# Side-chain swaps in a nanobody against an SCP2 domain-containing protein

The target is an SCP2 domain-containing protein from Chloroflexota: MTTAEIFDAMVQNVNPSAASGLNKTFQWNITGDDPGVYAIKVENGQAELIKGGVEKPDITLTVSDKDWASIVEGKLDPTTAFMTGKIKISGDMMLAMRLQNLFNRPR

The starting nanobody, numbered sequentially along its chain, is: EVQLVESGGGVVQPGGSLRLSCAASGFTIRSFNLYWYRQAAGIERELIASINLRGDANYVDSVKGRFTISRDNSENTMYLQMNSLRAEDTGLYYCAALPDAGGLISLGKNPDYWGQGTLVTVSS

In silico complex, binder last:
Amino acid sequence: MTTAEIFDAMVQNVNPSAASGLNKTFQWNITGDDPGVYAIKVENGQAELIKGGVEKPDITLTVSDKDWASIVEGKLDPTTAFMTGKIKISGDMMLAMRLQNLFNRPR
Amino acid sequence: EVQLVESGGGVVQPGGSLRLSCAASGFTIRSFNLYWYRQAAGIERELIASINLRGDANYVDSVKGRFTISRDNSENTMYLQMNSLRAEDTGLYYCAALPDAGGLISLGKNPDYWGQGTLVTVSS
């Protein structure tokens, strides 16, 4: 899958229970061979993909295209990726602690 | 009572091999991601290998090609086969477990369950 296709799939797989009551914007800076900036705005249990990102996201994740694809495919668990420095994060750290259930792996 | 118990540590010469085991009790490992951490004297505990609930293994560069992580859900046990051991592999080896909720983001959450460690000494 391309990076763009991955983010299209992610926005379709937001956990509605976890998204309830959120009004937050998550941004990914994807590096590597198929790079891009993608934001997902979560509001009122709904998710919107914003290609190119936003000016002031609540949290930003920086990760290579290959590493992000491995996480989405279920080959690399997110805890391993963070602990080994493959994902870098900035922004709202309280929000970071609550992300585990928000974005589910696409089928 | 939930426990993780490591075994198989010992003293070995450089170039030697050891196999570590991590036996779980009080829960089933089937839905958990599993990890080996290592702590050398005076250094923070570091992740060296992981295996997800599907059996996909990942390694830090310093052990890749020498160490093999595996899991046996029927025995409720994880293993670390350590080959071509080096002096820098000396340390206390911990197993750890974290439930896999199927999410894409887990922002450095520490594993829920930890063993007490097994000592590996590579000396000569």
């Amino acid at each position: 899958m391309t990076t763009a296709e991955i983010f299209d799939a992610m926005v379709q797989n937001v956990n509605p229970s976890a998204a309830s009551g959120l009004n937050k914007t998550f941004q990914w800076n994807i590096t590597g061979d198929d790079p891009g900036v993608y934001a997902i705005k979560v509001e009122n249990g709904q998710a919107e993909l914003i290609k190119g990102g936003v000016e002031k996201p609540d949290i930003t994740l920086t990760v290579s295209d290959k590493d992000w694809a491995s996480i989405v495919e279920g080959k690399l668990d997110p805890t391993t990726a963070f602990m080994t420095g493959k994902i870098k994060i900035s922004g709202d750290m309280m929000l970071a602690m609550r992300l585990q259930n928000l974005f589910n792996r696409p089928r | 009572e939930v426990q993780l118990v490591e075994s198989g540590g010992g003293v070995v010469q450089p170039g030697g091999s050891l196999r570590l085991s991590c036996a779980a009790s009080g829960f089933t490992i089937r839905s958990f991601n599993l990890y080996w951490y290592r702590q050398a004297a005076g250094i923070e505990r570091e992740l060296i290998a992981s295996i997800n609930l599907r059996g996909d293994a990942n390694y830090v560069d310093s052990v890749k090609g020498r160490f093999t992580i595996s899991r046996d859900n029927s025995e409720n046990t994880m293993y670390l086969q350590m080959n071509s051991l080096r002096a820098e592999d000396t340390g206390l080896y911990y197993c750890a477990a974290l439930p896999d909720a199927g999410g894409l983001i887990s922002l450095g959450k520490n594993p829920d369950y930890w063993g007490q460690g097994t000592l590996v000494t590579v000396s000569s």

Everything said here about structure and binding comes from computed predictions rather than measurements.

## The CDR1 and CDR2 edge and the CDR3 loop

The first candidate carries N52D/G103K, in CDR2 and CDR3, and its predicted affinity is far lower than the starting design's. Binder N52 originally hydrogen-bonds to the backbone of target G74, while G103 lies lightly against target P78, Q100 and F103 through R105. The variant cannot be placed reliably, so either new charge, or the loss of glycine's flexibility, could be responsible. The start remains the baseline.

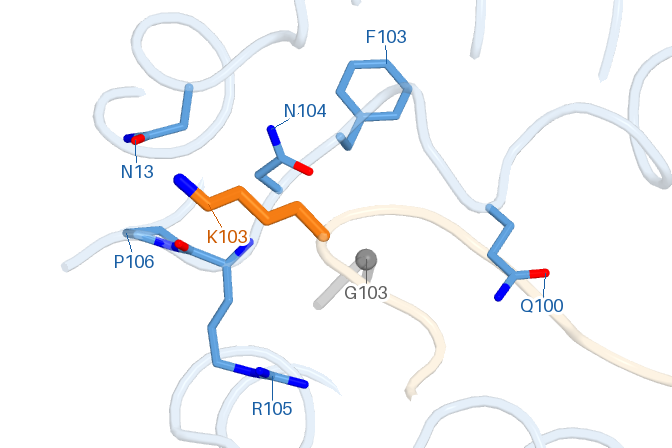
G103K overlaid on the earlier pose near target Q100, F103 and R105, with the old side chain gray, the new one orange and target residues blue. Each close-up shows one of several predicted models, with close polar atoms joined by dashes; the discussion ignores those that don't recur across predictions.

With N33S/I105L, computed binding goes down sharply. In the baseline, N33 of CDR1 rests against target D77, and I105 of CDR3 meets the hydrophobic target residues L61, L99 and F103. Both swaps look mild, yet no dependable complex emerges to show which one matters.

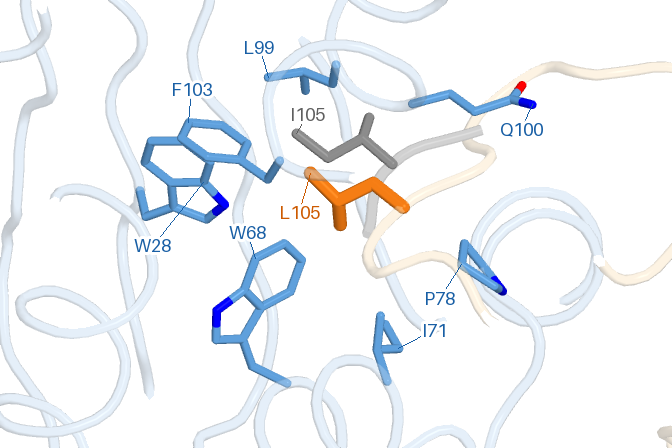
I105L among target W28, W68, L99 and F103.

N52T alone is expected to be a much stronger binder and becomes the baseline. Threonine gives up the hydrogen bond to target G74 and only grazes the loop from G74 to D77. Elsewhere, binder L107 gains target M97, and framework L47 loses target M83. These contacts don't explain so large a gain, though a compact, branched side chain may simply sit more comfortably beside the loop.

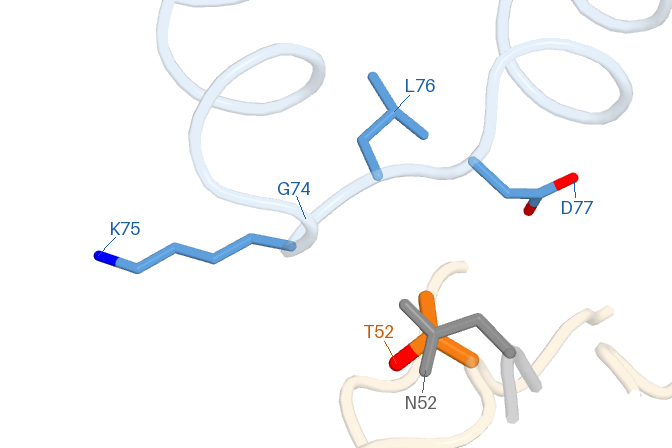
N52T beside target G74, K75, L76 and D77.

## CDR3 around target W68 and F103

Next comes G102T/L104W in CDR3, for which predicted affinity is much lower. Binder L104 normally nestles among target M10, W68, I71, V72 and F103 through R105, with a backbone hydrogen bond to F103. Tryptophan loses that bond along with W68, I71 and V72, and reaches toward target A9 and P106. T102 keeps glycine's backbone bond to target R105, so an oversized ring is the likelier culprit, although the swaps aren't separated.

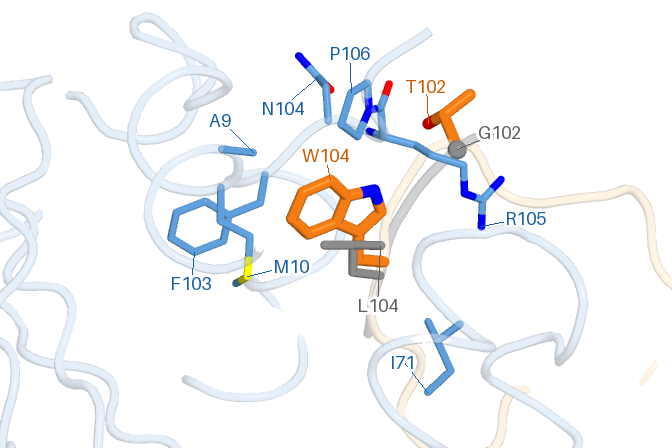
G102T/L104W with target A9, M10, I71, F103 and R105.

Computed binding falls steeply for Y35N/I105Y. Y35 in CDR1 ordinarily hydrogen-bonds to target D77 and leans on D77 and T79, while binder I105 touches target L61 and F103. Asparagine may be too short for the first job and tyrosine too bulky for the second, but the variant's placement is too uncertain to tell.

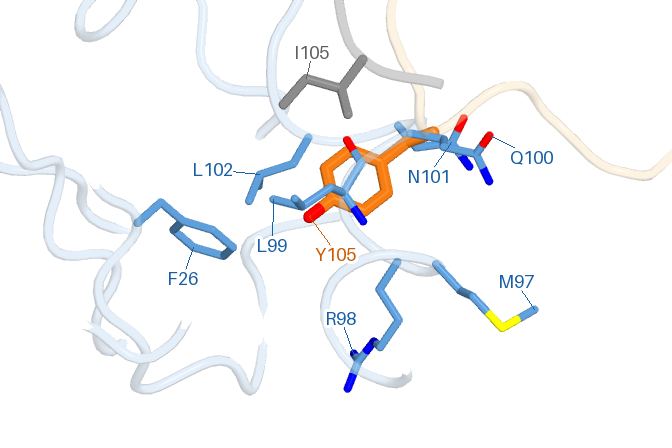
I105Y overlaid on the earlier pose near target F26, L99 and Q100.

The single swap L104E gives a far lower predicted affinity. Leucine's fit against target M10, W68, I71, V72 and F103 gives way to a complex with no trustworthy arrangement. A reasonable inference is that this oily pocket cannot repay the cost of stripping water from a carboxylate.

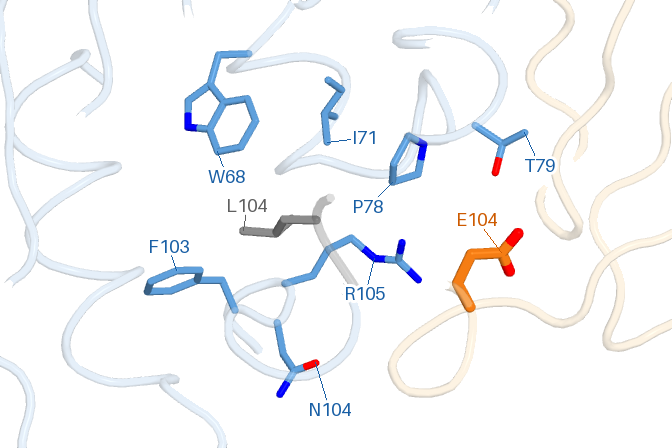
L104E overlaid on the earlier pose near target W68, I71 and F103.

L104I is also expected to be a much weaker binder. Isoleucine keeps the backbone bond to target F103 and all of leucine's partners except N104, but its neighbours rearrange. Binder I105 trades target L61 for W28 and a backbone bond to N101, and binder S106 loses target P78 and T79. Branching next to the backbone may distort the loop, which suggests that position 104 depends on shape as well as hydrophobicity.

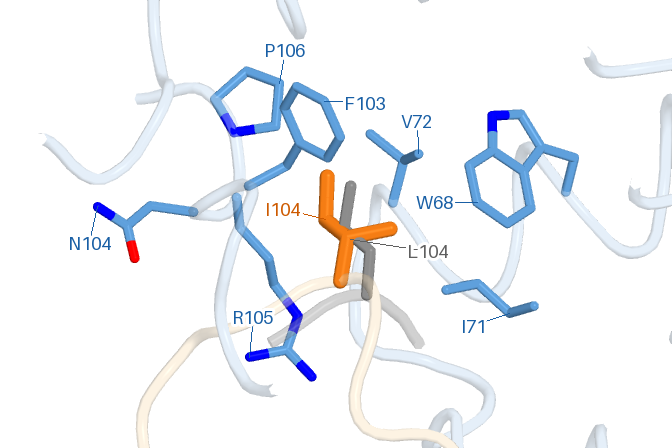
L104I among target W68, I71, V72 and F103.

## The polar surface around target K75 and D77

Back in CDR2, T52Q sends computed binding far down. Where threonine merely brushes the target, glutamine lies against K75, L76 and D77 and hydrogen-bonds to D77. Meanwhile, binder R54 loses its bond to the backbone of target E73, and binder L107 loses target M97. The longer side chain seems to gain local contacts at the expense of the wider fit.

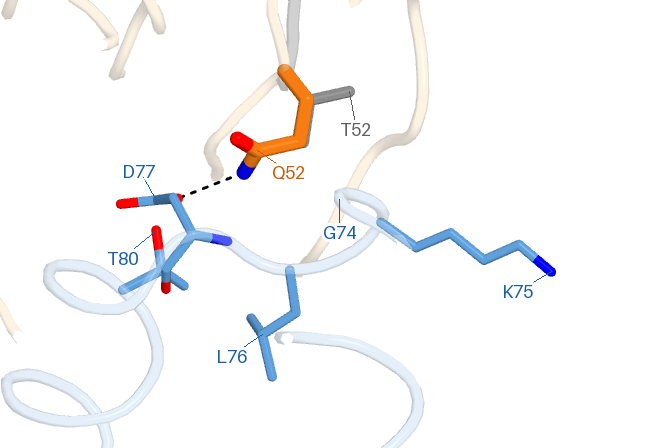
T52Q beside target K75, L76 and D77.

For N33D/D56S, spanning CDR1 and CDR2, predicted affinity is much lower. The baseline sets N33 against target D77 and D56 against target K75. The variant has no reliable geometry, but chemistry offers a possible cost for each swap: one puts an acid beside an acid, and the other takes an acid away from a lysine.

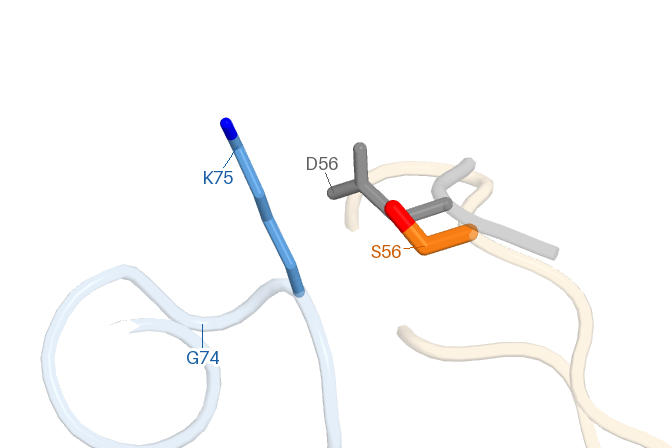
D56S near target G74 and K75.

The Y35R/D100Q candidate is expected to bind far more weakly. It replaces both the tyrosine that hydrogen-bonds to target D77 and the CDR3 aspartate that forms a salt bridge with target R105. Arginine could in principle pair with D77, whereas neutral glutamine cannot keep a salt bridge. The prediction settles on no convincing complex, leaving each swap's share unknown.

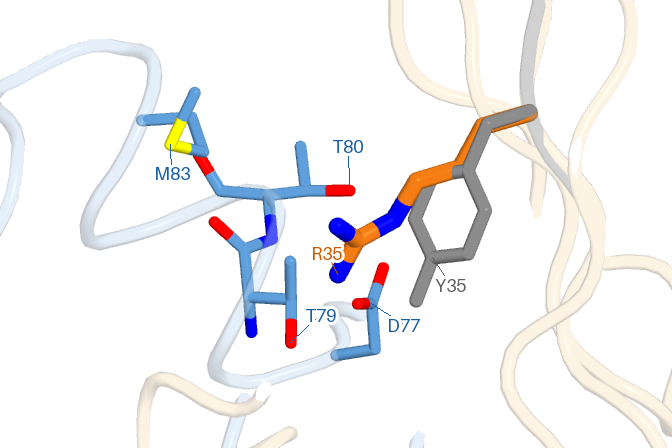
Y35R overlaid on the earlier pose near target D77, T79 and T80.

## CDR3 around target F82 and I89

With L107F/G108F in CDR3, computed binding goes up, and both swaps join N52T in the baseline. Previously, L107 touches target A96 and M97 and bonds through its backbone to Q100, while binder G108 hardly engages anything. Now F107 sits among target L61, P78, F82, I87 and I89, and F108 covers target F82, I89, M93, A96 and M97. The rings appear to fill this broad hydrophobic surface more completely, though the credit belongs to the pair.

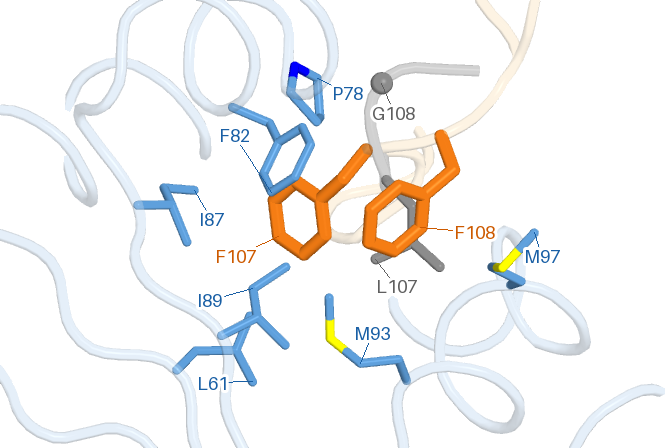
L107F/G108F with target L61, F82, I87, I89, M93 and M97.

Against that baseline, G102W/F107T has a far lower predicted affinity. The nanobody shifts, and W102 loses glycine's backbone bond to target R105 while spreading over M10, V72 and F103 through P106. Binder L104 loses target M10, W68 and I71, as though tryptophan were competing for its pocket. T107 abandons phenylalanine's partners and only skims target M97, so both swaps plausibly contribute.

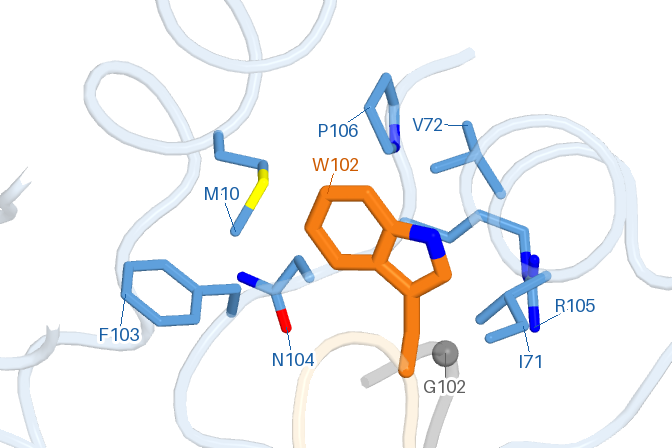
G102W near target M10, V72 and R105, with the old binder overlaid on the new pose.

T52Y/F108W is expected to be a much weaker binder. It enlarges both the lightly engaged threonine in CDR2 and the ring lying between target F82 and M97, and the resulting complex is too uncertain to read. Crowding at 52 would agree with the glutamine result, so this candidate says little about tryptophan at 108 by itself.

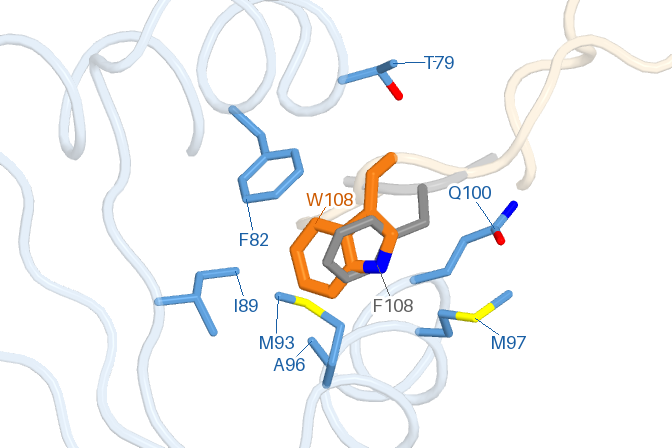
F108W among target F82, I89, M93 and M97.

## Loop flanks and polar contacts

Predicted affinity is higher with L53P/P99K, and both swaps are carried forward. Neither binder position, 53 in CDR2 or 99 in CDR3, touches the target steadily before or after. Even so, T52 now rests on target K75 and the backbones of F107 and F108 hydrogen-bond to target Q100, while binder Y35 loses target T79. Proline restricts backbone geometry, so adding one and removing another may change how the loops settle.

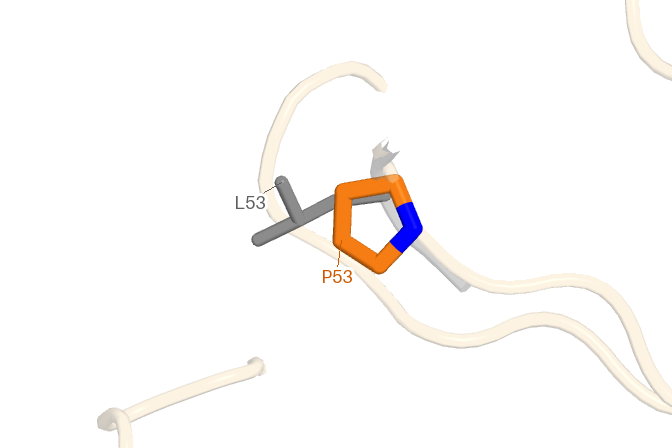
L53P in the binder, with no target residue close enough to be drawn.

Y35R/S106W takes computed binding down a long way. The local contacts look attractive: R35 replaces tyrosine's hydrogen bond with a salt bridge to target D77, and W106 in CDR3 keeps serine's backbone bond to target T79 while lying across D77 to T79. However, binder F107 and F108 lose their bonds to target Q100. That loss may outweigh the additions, though it cannot be assigned to either swap.

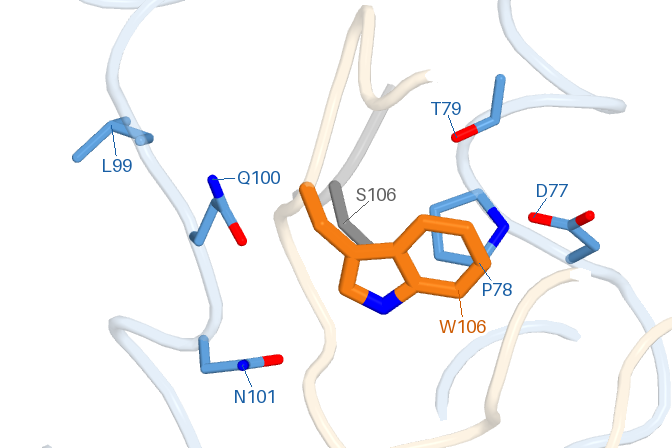
S106W near target D77, P78, T79 and Q100.

On its own, D100A gives a much lower predicted affinity. Alanine cannot form the salt bridge to target R105 and makes no lasting contact. Binder G102 also loses its backbone bond to that arginine, L104 loses target N104, and T52 loses target K75. The charge pair probably helps hold this end of the target alongside CDR3.

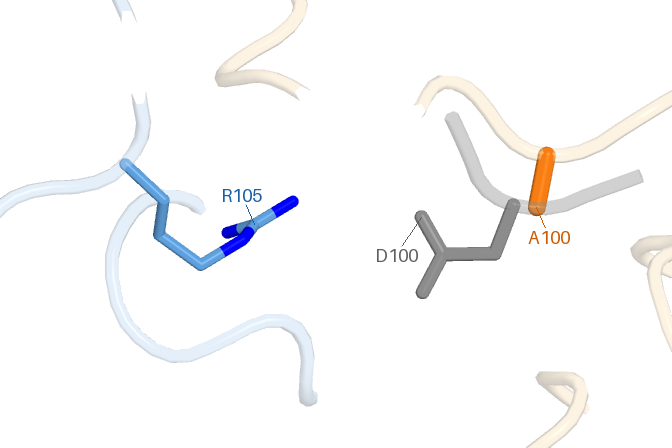
D100A with target R105.

## CDR3 around target L61 and Q100

The I105L/F107L candidate is expected to be a weaker binder, though the drop is less severe than the others. L105 keeps isoleucine's contacts with target F26, Q100 and F103 and adds L61. L107 retains target P78, F82 and I89 but loses L61, I87 and the bond to Q100. Leucine may fill the ring's space only partly, although the swap at 105 could also contribute.

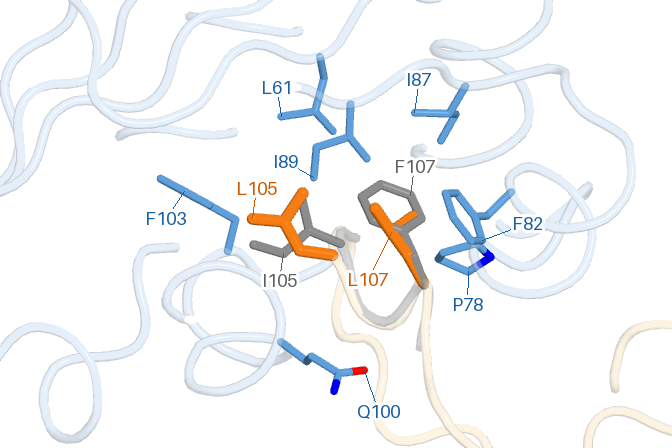
I105L/F107L among target L61, F82, I87, Q100 and F103.

With I105F/F108G, computed binding drops sharply. F105 adds target W28 and L61 to isoleucine's contacts, but G108 keeps only a faint touch on target M97 where the ring spanned F82 to Q100. Neither binder 107 nor 108 still bonds to target Q100. Extra bulk at 105 apparently cannot replace the ring at 108, and may carry its own cost.

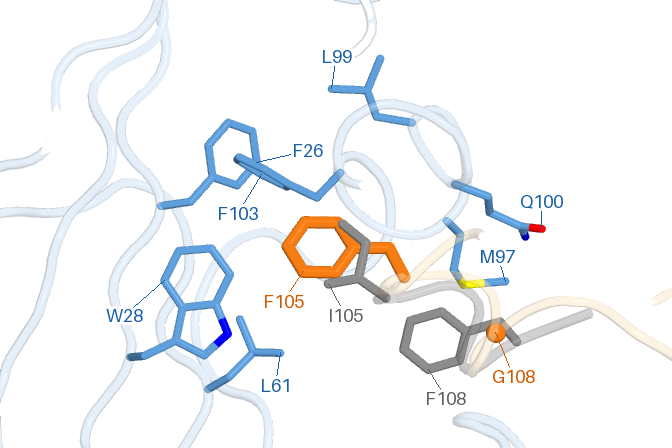
I105F/F108G with target F26, W28, L61, M97 and Q100.

## The interface as a whole

The best design overall carries N52T/L53P/P99K/L107F/G108F. Its interface is modelled with confidence, and its predicted affinity is far higher than the start's.

Its sequence is: EVQLVESGGGVVQPGGSLRLSCAASGFTIRSFNLYWYRQAAGIERELIASITPRGDANYVDSVKGRFTISRDNSENTMYLQMNSLRAEDTGLYYCAALKDAGGLISFFKNPDYWGQGTLVTVSS

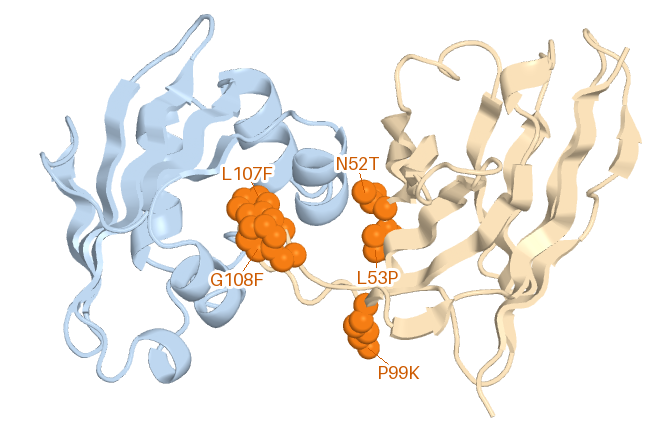
The final complex, with the target pale blue, the binder pale orange and side chains that differ from the start as orange spheres.

The predictions favor a CDR3 that fills the target's hydrophobic surfaces with closely matched shapes. That means leucine at binder 104 for the pocket around target W68, I71 and F103, and paired phenylalanines at binder 107 and 108 around target F82 and I89. Glycine at binder 102 and isoleucine at 105 are sensible to keep, although their replacements appear only alongside other swaps.

Around that core, the models favor aspartate at binder 100 facing target R105, a compact threonine at binder 52, and P53 with K99 as an indirect pair. The best design also retains N33 and Y35 against target D77, S50 against target T80, and R54, D56 and N58 along target E73 to L76.

They disfavor glutamate or isoleucine at binder 104, a longer side chain at 52, and removal of the acid at 100. Every candidate that adds tryptophan to CDR3 also fares poorly, though each carries a second swap. In these predictions, a new contact is worth little if the neighbouring residues lose their hold on the target.